A two-helix minibinder against a Laribacter dehydratase

A tryptophan on the face of a target helix is the most distinctive residue of this site. Beside it runs a nonpolar strip rich in alanines and leucines, with charged residues and histidines around the edges. The target is a putative pterin-4-alpha-carbinolamine dehydratase from Laribacter, and the binder is a miniprotein of 68 residues. Every structure and every change in binding described here comes from computation, and none has been checked by experiment.

Target sequence: MNPLVHQHCQTSAPPLTAADIHTLSLLVPAWKTDTGSLVRTFDFADYAATMAFAGAISWLAVRENHHPDLGIHFNRVVVHYSTHDAGGLTRNDFVCAAKLDLLYLL

Starting binder sequence: MTEAERLDRISLALIHIQFRSNLAIFRIIERNPGDPEVRRRMERLMGELADILLRAQEIIDELLERLQ

Predicted complex (target, then binder):
Amino acid sequence: MNPLVHQHCQTSAPPLTAADIHTLSLLVPAWKTDTGSLVRTFDFADYAATMAFAGAISWLAVRENHHPDLGIHFNRVVVHYSTHDAGGLTRNDFVCAAKLDLLYLL
Amino acid sequence: MTEAERLDRISLALIHIQFRSNLAIFRIIERNPGDPEVRRRMERLMGELADILLRAQEIIDELLERLQ
């Protein structure tokens, strides 16, 4: 469905233009762009589900070599993606966001 | 779908399996409070699953490198 889930993070991804960010944001509509970062809150019924999903995030981060900042609470995870080396958002941020959306949906 | 895209999708499916498996394990532990044997066995199982899935991910990474 979302074509980003078939891609993977690249070493040295270039910074995105505003037009690229707009286009890619349409593919991850639950995420908000905020001062050069991509942010979503994932909600869960309880701590067990929250921590299991946090574990999935850690596996994805290691696999893609692209790591979010996390706010972990007892029933939700707030995920921030950005690419500090590029000074803002890259395609990698959107690829990882799309993969988390798929993991949460299924 | 290219072969690389297929391998990426398989890798993501393995992460999803770990998510659901760990959640099921946590539920079993929660439903058996005060039973240290259930906790011990389920924690060991979770570790064994992580080891298997990590090896599967390593094989996928090797296959992806061969496609480059």

The binder's first helix lays Leu12, Ile15, His16, Phe19, Leu23 and Phe26 along the strip, while its second helix brings Leu54 and Gln57 against the target's tryptophan, Trp59. Each mutant is compared with the parent, meaning the best design up to that point, and all replacements are in the binder.

Here L23V raises predicted binding. Leu23, on the first helix, rests on target Ala48 and Ala49, whereas valine sits against Ala49 and Ala52. Alanines offer little relief for a long side chain to reach into, so the shorter one probably fits this close approach more easily. The mutant becomes the parent.

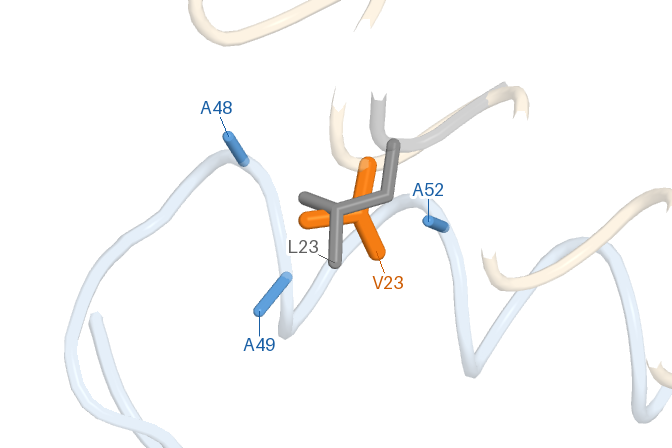
L23V beside target Ala48, Ala49 and Ala52, with the old side chain in gray, the new one in orange and target residues in blue. Here and below, any dashes link polar atoms that lie close in one sampled model; some don't hold up in repeat predictions, and the text doesn't count them.

Flag on F19S: a large predicted loss of affinity. Phe19 lies midway along the first helix and covers target Ala52, Phe53 and Ala56. With serine there, the binder cannot be placed reliably on the target. A small hydroxyl side chain would leave that nonpolar patch uncovered, which suggests that the ring anchors the complex. Phe19 stays.

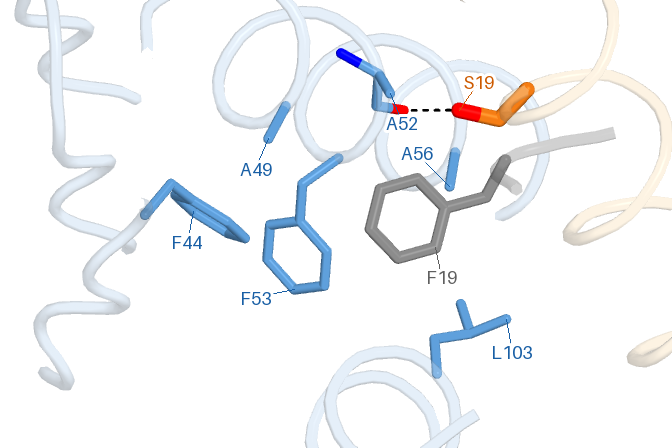
F19S with target Ala52, Phe53, Ala56 and their neighbours.

Introduced into the binder, F26I gives a predicted affinity that is badly compromised. Two turns beyond Phe19, Phe26 spans target Ala48, Met51 and Ala52, but isoleucine reaches only Ala48. At the other end of the helix, binder Glu5 also leaves target His6. A broad ring seems to cover this shallow surface in a way that a branched chain cannot, and the parent keeps it.

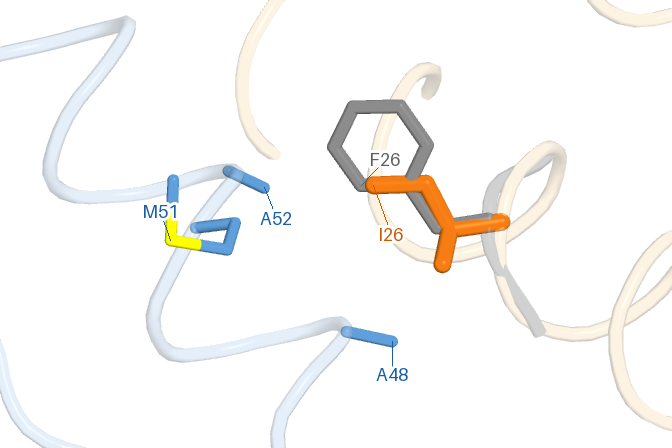
F26I with target Ala48, Met51 and Ala52.

If H16I is introduced, the computed verdict is severe impairment of binding. His16 lies against target Leu103 and Leu106, and isoleucine retains only Leu106. The rest of the first helix rearranges its contacts too: Ile15 loses target Leu103, Phe19 trades target Phe53 for Gly55, Val23 trades target Ala49 for Ala48, and Arg9 gains target Leu102. Although isoleucine looks a natural partner for leucines, histidine may be what seats the helix in register. The replacement is dropped.

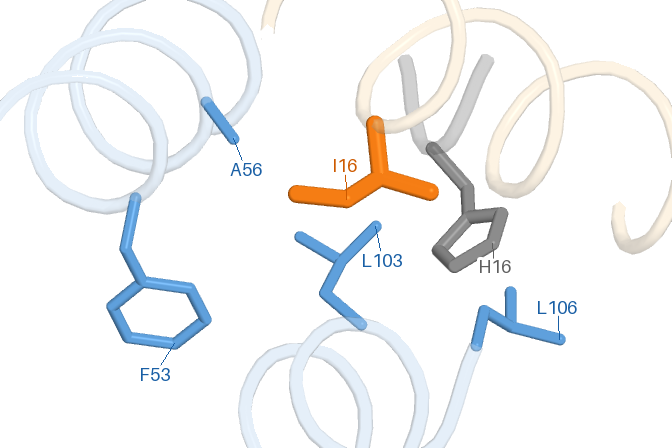
H16I with target Phe53, Ala56, Leu103 and Leu106.

Here Q57F strengthens modelled binding. In the parent, Gln57 on the second helix only grazes target Arg63, while phenylalanine lies against both Trp59 and Arg63. An aromatic ring pairs well with an indole and with the flat, charged end of an arginine, which is a plausible source of the gain. Phe57 is carried forward with Val23.

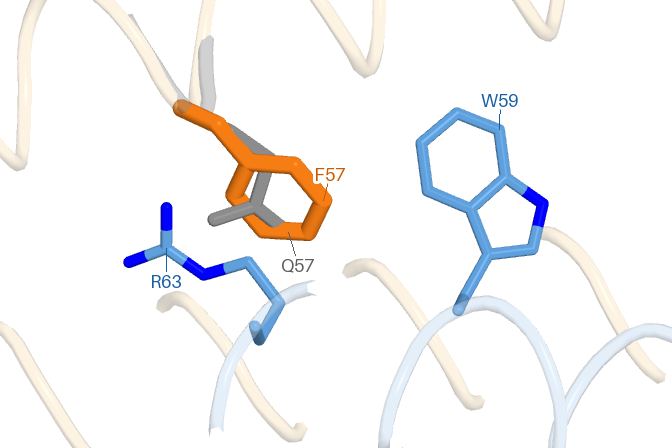
Q57F with target Trp59 and Arg63.

Flag on L53F/F57Q: affinity is expected to fall sharply. On the second helix, Leu53 touches target Trp59 in this parent, but Phe53 in its place finds no lasting contact. The restored Gln57 merely skims target Trp59 and Arg63. Both positions thus loosen around the tryptophan, and a ring one turn away evidently does not stand in for the ring at 57. Neither replacement is kept.

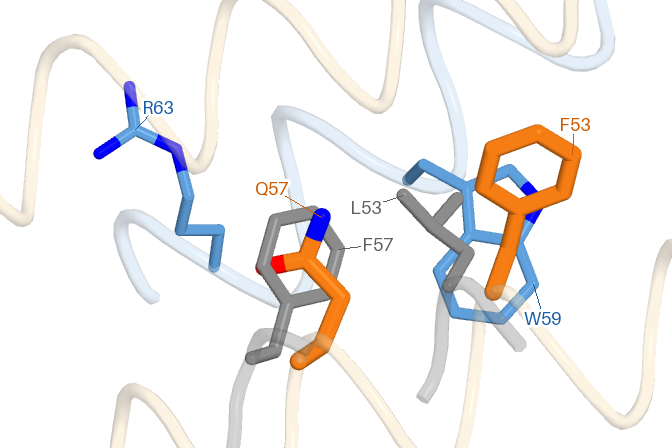
L53F/F57Q with target Trp59 and Arg63.

Introduced into the binder, D8T leaves predicted affinity about where it was. Asp8, early in the first helix, lies against target His8 and hydrogen bonds to it. Threonine does the same and also touches target His6. Its hydroxyl appears to be an adequate substitute for the carboxylate, but the added contact brings no clear benefit, so Asp8 remains.

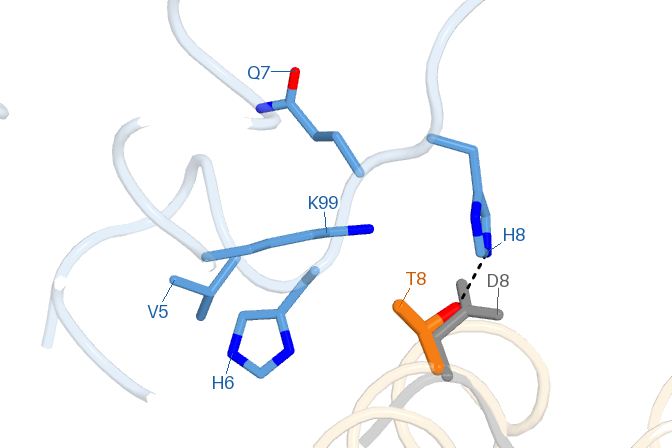
D8T with target His6, His8, Lys99 and nearby residues.

If R9Y/A13L is introduced, the predicted verdict for binding is improvement. Arg9 hardly reaches target Met1, whereas tyrosine settles against Met1 and Leu102. A turn along the first helix, Ala13 has no stable partner and leucine just brushes target Leu106. The pair probably extends nonpolar coverage at this edge. Tyrosine makes the more visible contacts, but the gain cannot be assigned to either replacement alone, and both enter the parent.

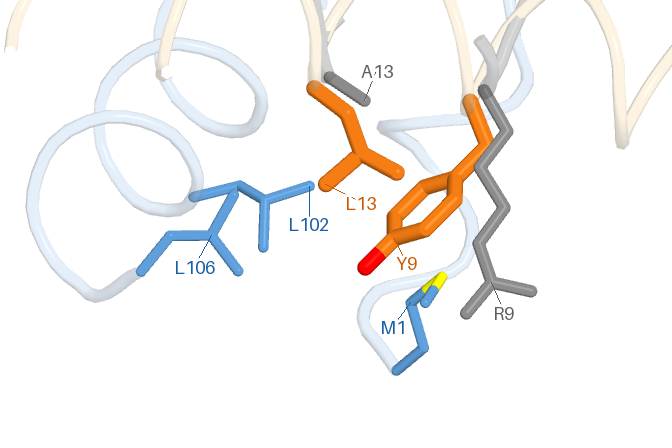
R9Y/A13L with target Met1, Leu102 and Leu106.

Flag on A50F: a predicted loss of affinity. Ala50, on the second helix, is at the fringe of target Trp59, and phenylalanine makes fuller contact with it. Binder Gln18 also gains contact and a hydrogen bond with Trp59, while binder Asn22 comes away from target Ala52. These changes do not readily explain the loss, but they show that more contact with the tryptophan need not help. Ala50 stays.

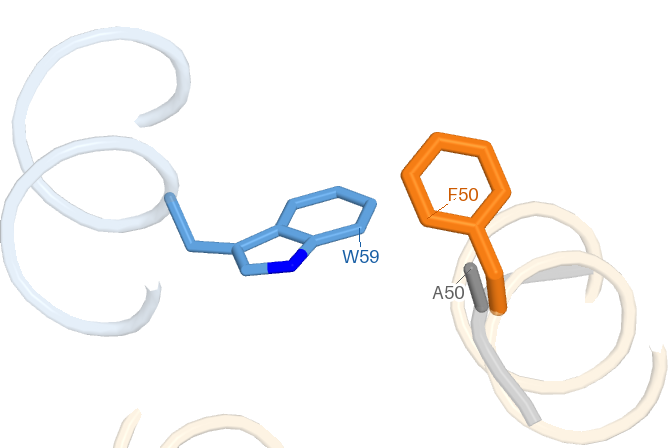
A50F with target Trp59.

Introduced together, L13G/F19H give a modelled affinity that is greatly reduced. Glycine gives up the light touch on target Leu106, while His19 still meets target Ala52, Phe53 and Ala56. Binder Tyr9 moves from target Met1 and Leu102 to His6, and binder His16 loses its hydrogen bond to the backbone of target Leu103. Binder Asp8 gains a salt bridge to target Lys99 but approaches the like charge of Glu64. Burying a polar ring may be costly, and glycine may weaken the helix, though the two effects cannot be separated here. The parent is unchanged.

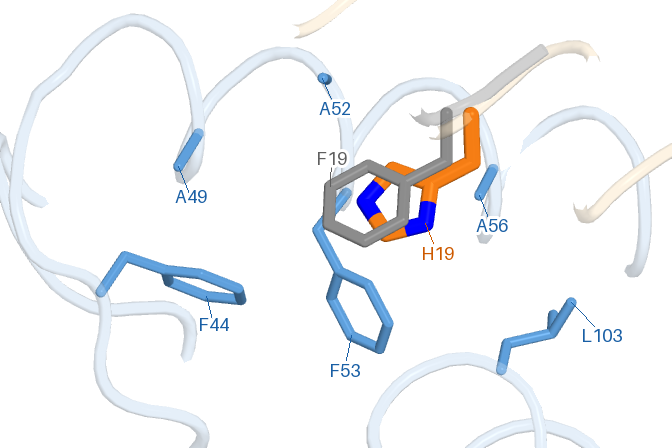
F19H with target Ala52, Phe53, Ala56 and surrounding residues.

If V23A/L53I is introduced, the computed verdict is essentially no change in binding. Ala23 only skims target Ala48, Ala49 and Ala52, and Ile53 holds target Trp59 as leucine does. Binder Ile15, Gln18 and Phe19 pick up target Leu60, Trp59 and Phe44 respectively, while binder Asn22 loses target Ala52. Gains elsewhere may offset the lighter contact at 23. The parent retains Val23 and Leu53.

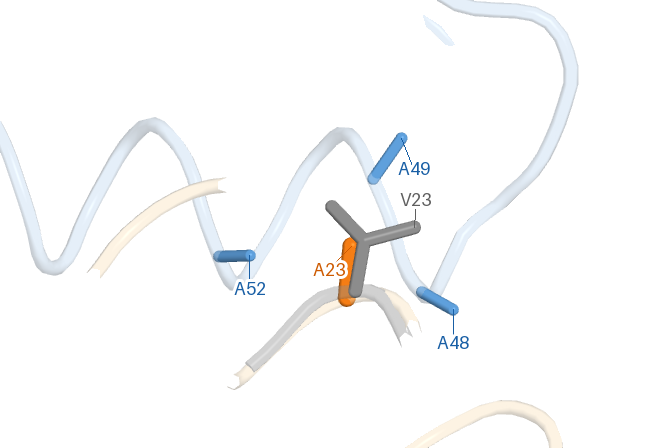
V23A with target Ala48, Ala49 and Ala52.

Here F19Y/F26M lowers predicted binding. Tyr19 keeps the contacts with target Ala52, Phe53 and Ala56. Met26 keeps target Ala48 and Met51 but misses Ala52, as does binder Asn22. The cost could come from a hydroxyl in a nonpolar patch, from thinner coverage of Ala52, or from both. The two phenylalanines stay.

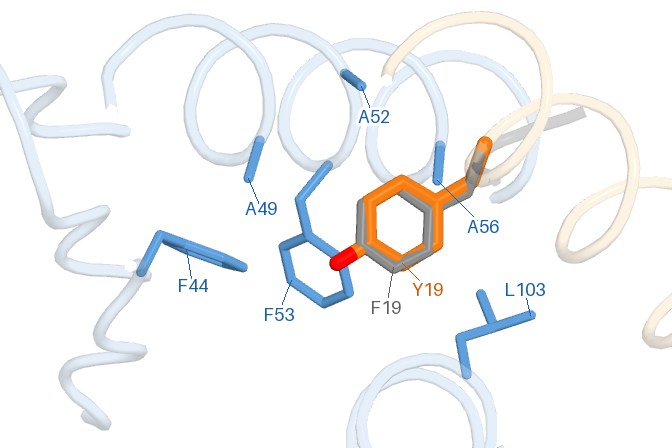
F19Y with target Phe44, Ala52, Phe53, Ala56 and their neighbours.

Flag on F57M: modelled affinity drops. Methionine stays against target Arg63 but does not engage Trp59 as Phe57 does, and binder Asn22 loses target Ala52. Since glutamine also fares less well here, the likely preference is for a flat ring that meets the tryptophan and the arginine together. Phe57 is retained.

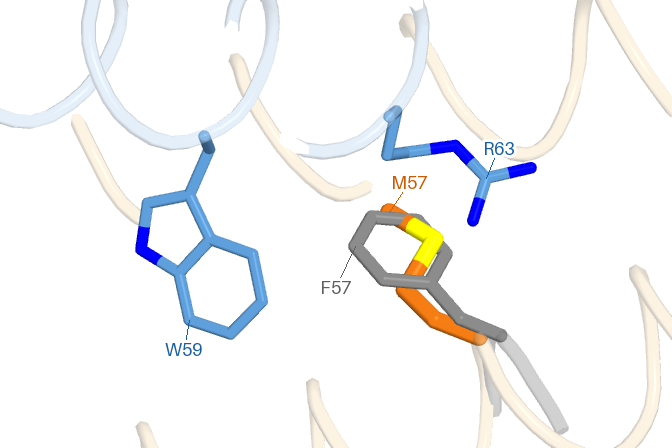
F57M with target Trp59 and Arg63.

Introduced into the binder, R20K gives a predicted affinity that is roughly conserved. Arg20, on the first helix, hydrogen bonds to the backbone of target Leu106 in the starting design, but in this parent it makes only glancing contact, and so does lysine. Exchanging one long cationic side chain for another seems to matter little at the rim. Arg20 stays.

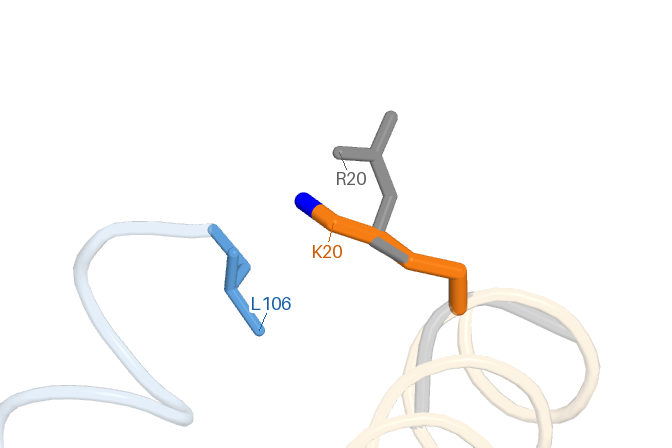
R20K with target Leu106.

If Y9L/E30K is introduced, the expected verdict for binding is impairment. Leu9 scarcely reaches target Met1 and Leu102, which tyrosine covers. At the far end of the first helix, Lys30 removes the like-charge pairing of Glu30 with target Asp46 but forms no lasting contact of its own. Binder Gln18 gains target Trp59, and binder Asn22 loses target Ala52. Lost coverage at 9 may outweigh any relief of repulsion, although neither replacement is tested alone. Both are set aside.

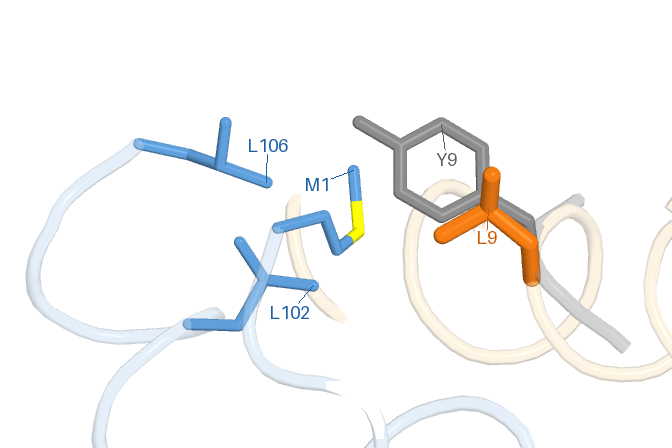
Y9L with target Met1, Leu102 and Leu106.

Here I15K/F19H greatly lowers predicted binding. In the parent, Ile15 nestles among target Ala56, Trp59 and Leu103, next to the patch of Ala52, Phe53 and Ala56 under binder Phe19. The mutant has no trustworthy bound arrangement from which to read new contacts. A charge and a polar ring together are probably too costly to strip of water at the nonpolar centre of the site. The parent stands.

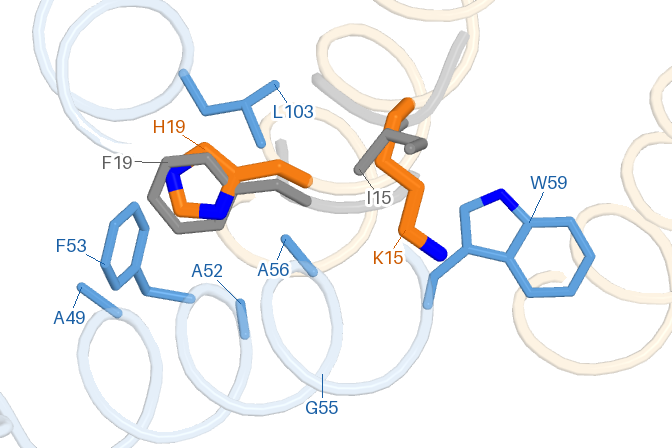
I15K/F19H with target Ala52, Phe53, Ala56, Trp59 and Leu103.

Flag on V23F: a steep fall in computed affinity. Phenylalanine touches target Ala48 and Ala49, as the original leucine does, and gives up valine's contact with Ala52. With leucine inferior to valine, and alanine tolerated in a double mutant, the likely explanation is that bulk here props the helices apart. Val23 remains.

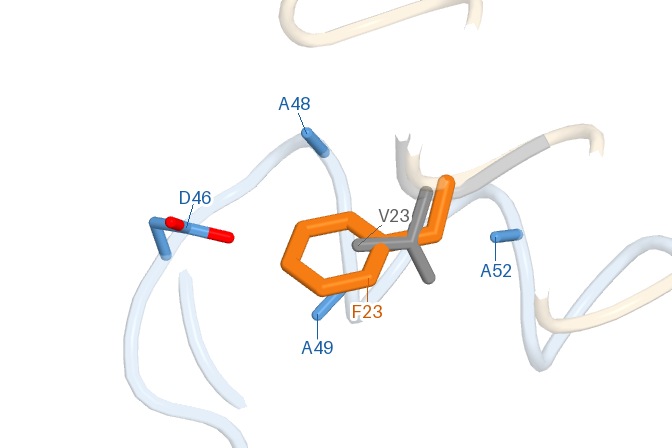
V23F with target Asp46, Ala48, Ala49 and Ala52.

Introduced into the binder, F19I gives a predicted affinity that is heavily compromised. Isoleucine holds target Ala56 but loses Ala52 and Phe53. Binder His16 also loses its hydrogen bond to the backbone of target Leu103, and binder Asn22 leaves target Ala52. Being nonpolar is apparently not enough at 19 without the reach and flat shape of the ring, so Phe19 is kept.

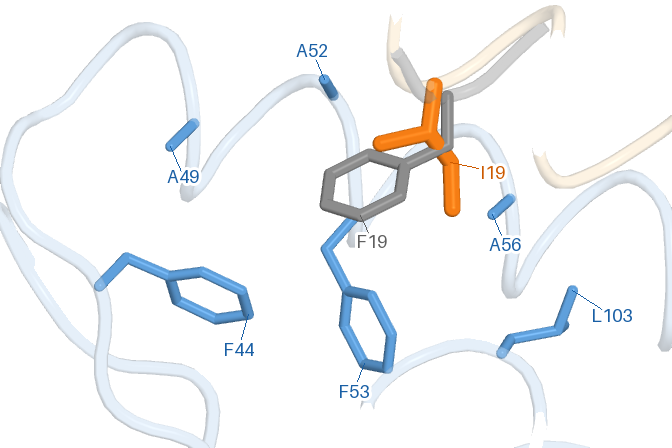
F19I with target Ala52, Phe53, Ala56, Leu103 and nearby residues.

If I15V/R27K is introduced, the modelled verdict is much weaker binding. Val15 still touches target Ala56, Trp59 and Leu103, and Lys27, further along the first helix, preserves arginine's salt bridge to target Asp46. Binder Gln18 gains target Trp59, while binder Asn22 loses target Ala52. Such similar contacts do not account for so large a loss, and neither replacement can be singled out. Ile15 and Arg27 stay.

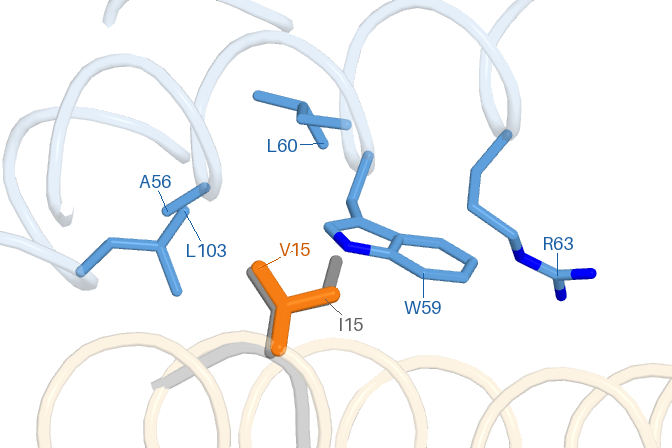
I15V with target Ala56, Trp59, Leu60, Arg63 and Leu103.

The best design overall is R9Y/A13L/L23V/Q57F. It is predicted to bind far better than the starting design, and its interface is modelled with confidence.

Final binder sequence: MTEAERLDYISLLLIHIQFRSNVAIFRIIERNPGDPEVRRRMERLMGELADILLRAFEIIDELLERLQ

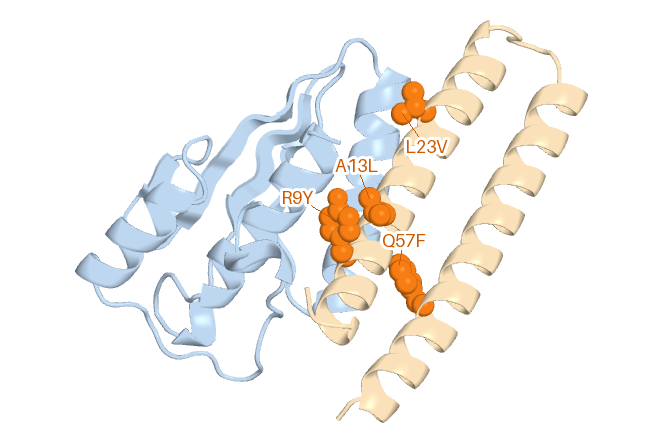
The whole final complex, with the target in pale blue, the binder in pale orange and the side chains of R9Y/A13L/L23V/Q57F as orange spheres.

The predictions favor a binder whose first helix matches the target's nonpolar strip in both size and shape. Its core is phenylalanine at 19 over target Ala52, Phe53 and Ala56, phenylalanine at 26 over target Ala48, Met51 and Ala52, and a small side chain such as valine between them at 23. Histidine is favored at 16, where it hydrogen bonds to the backbone of target Leu103. On the second helix, the preference is for phenylalanine at 57 against target Trp59 and Arg63, with aliphatic residues at 53 and 54 alongside the tryptophan. Binder Ile15, Arg27, Tyr9 and Leu13 are also worth keeping, though the evidence for them comes from paired replacements. Binder positions 8 and 20 accept the polar substitutes tried.

The predictions disfavor polar or charged residues in the nonpolar centre, nonaromatic substitutes for the binder's rings at 19, 26 and 57, isoleucine at 16, and a bulky ring at 23 or 50. Added nonpolar bulk is expected to help only where its shape suits the target surface opposite.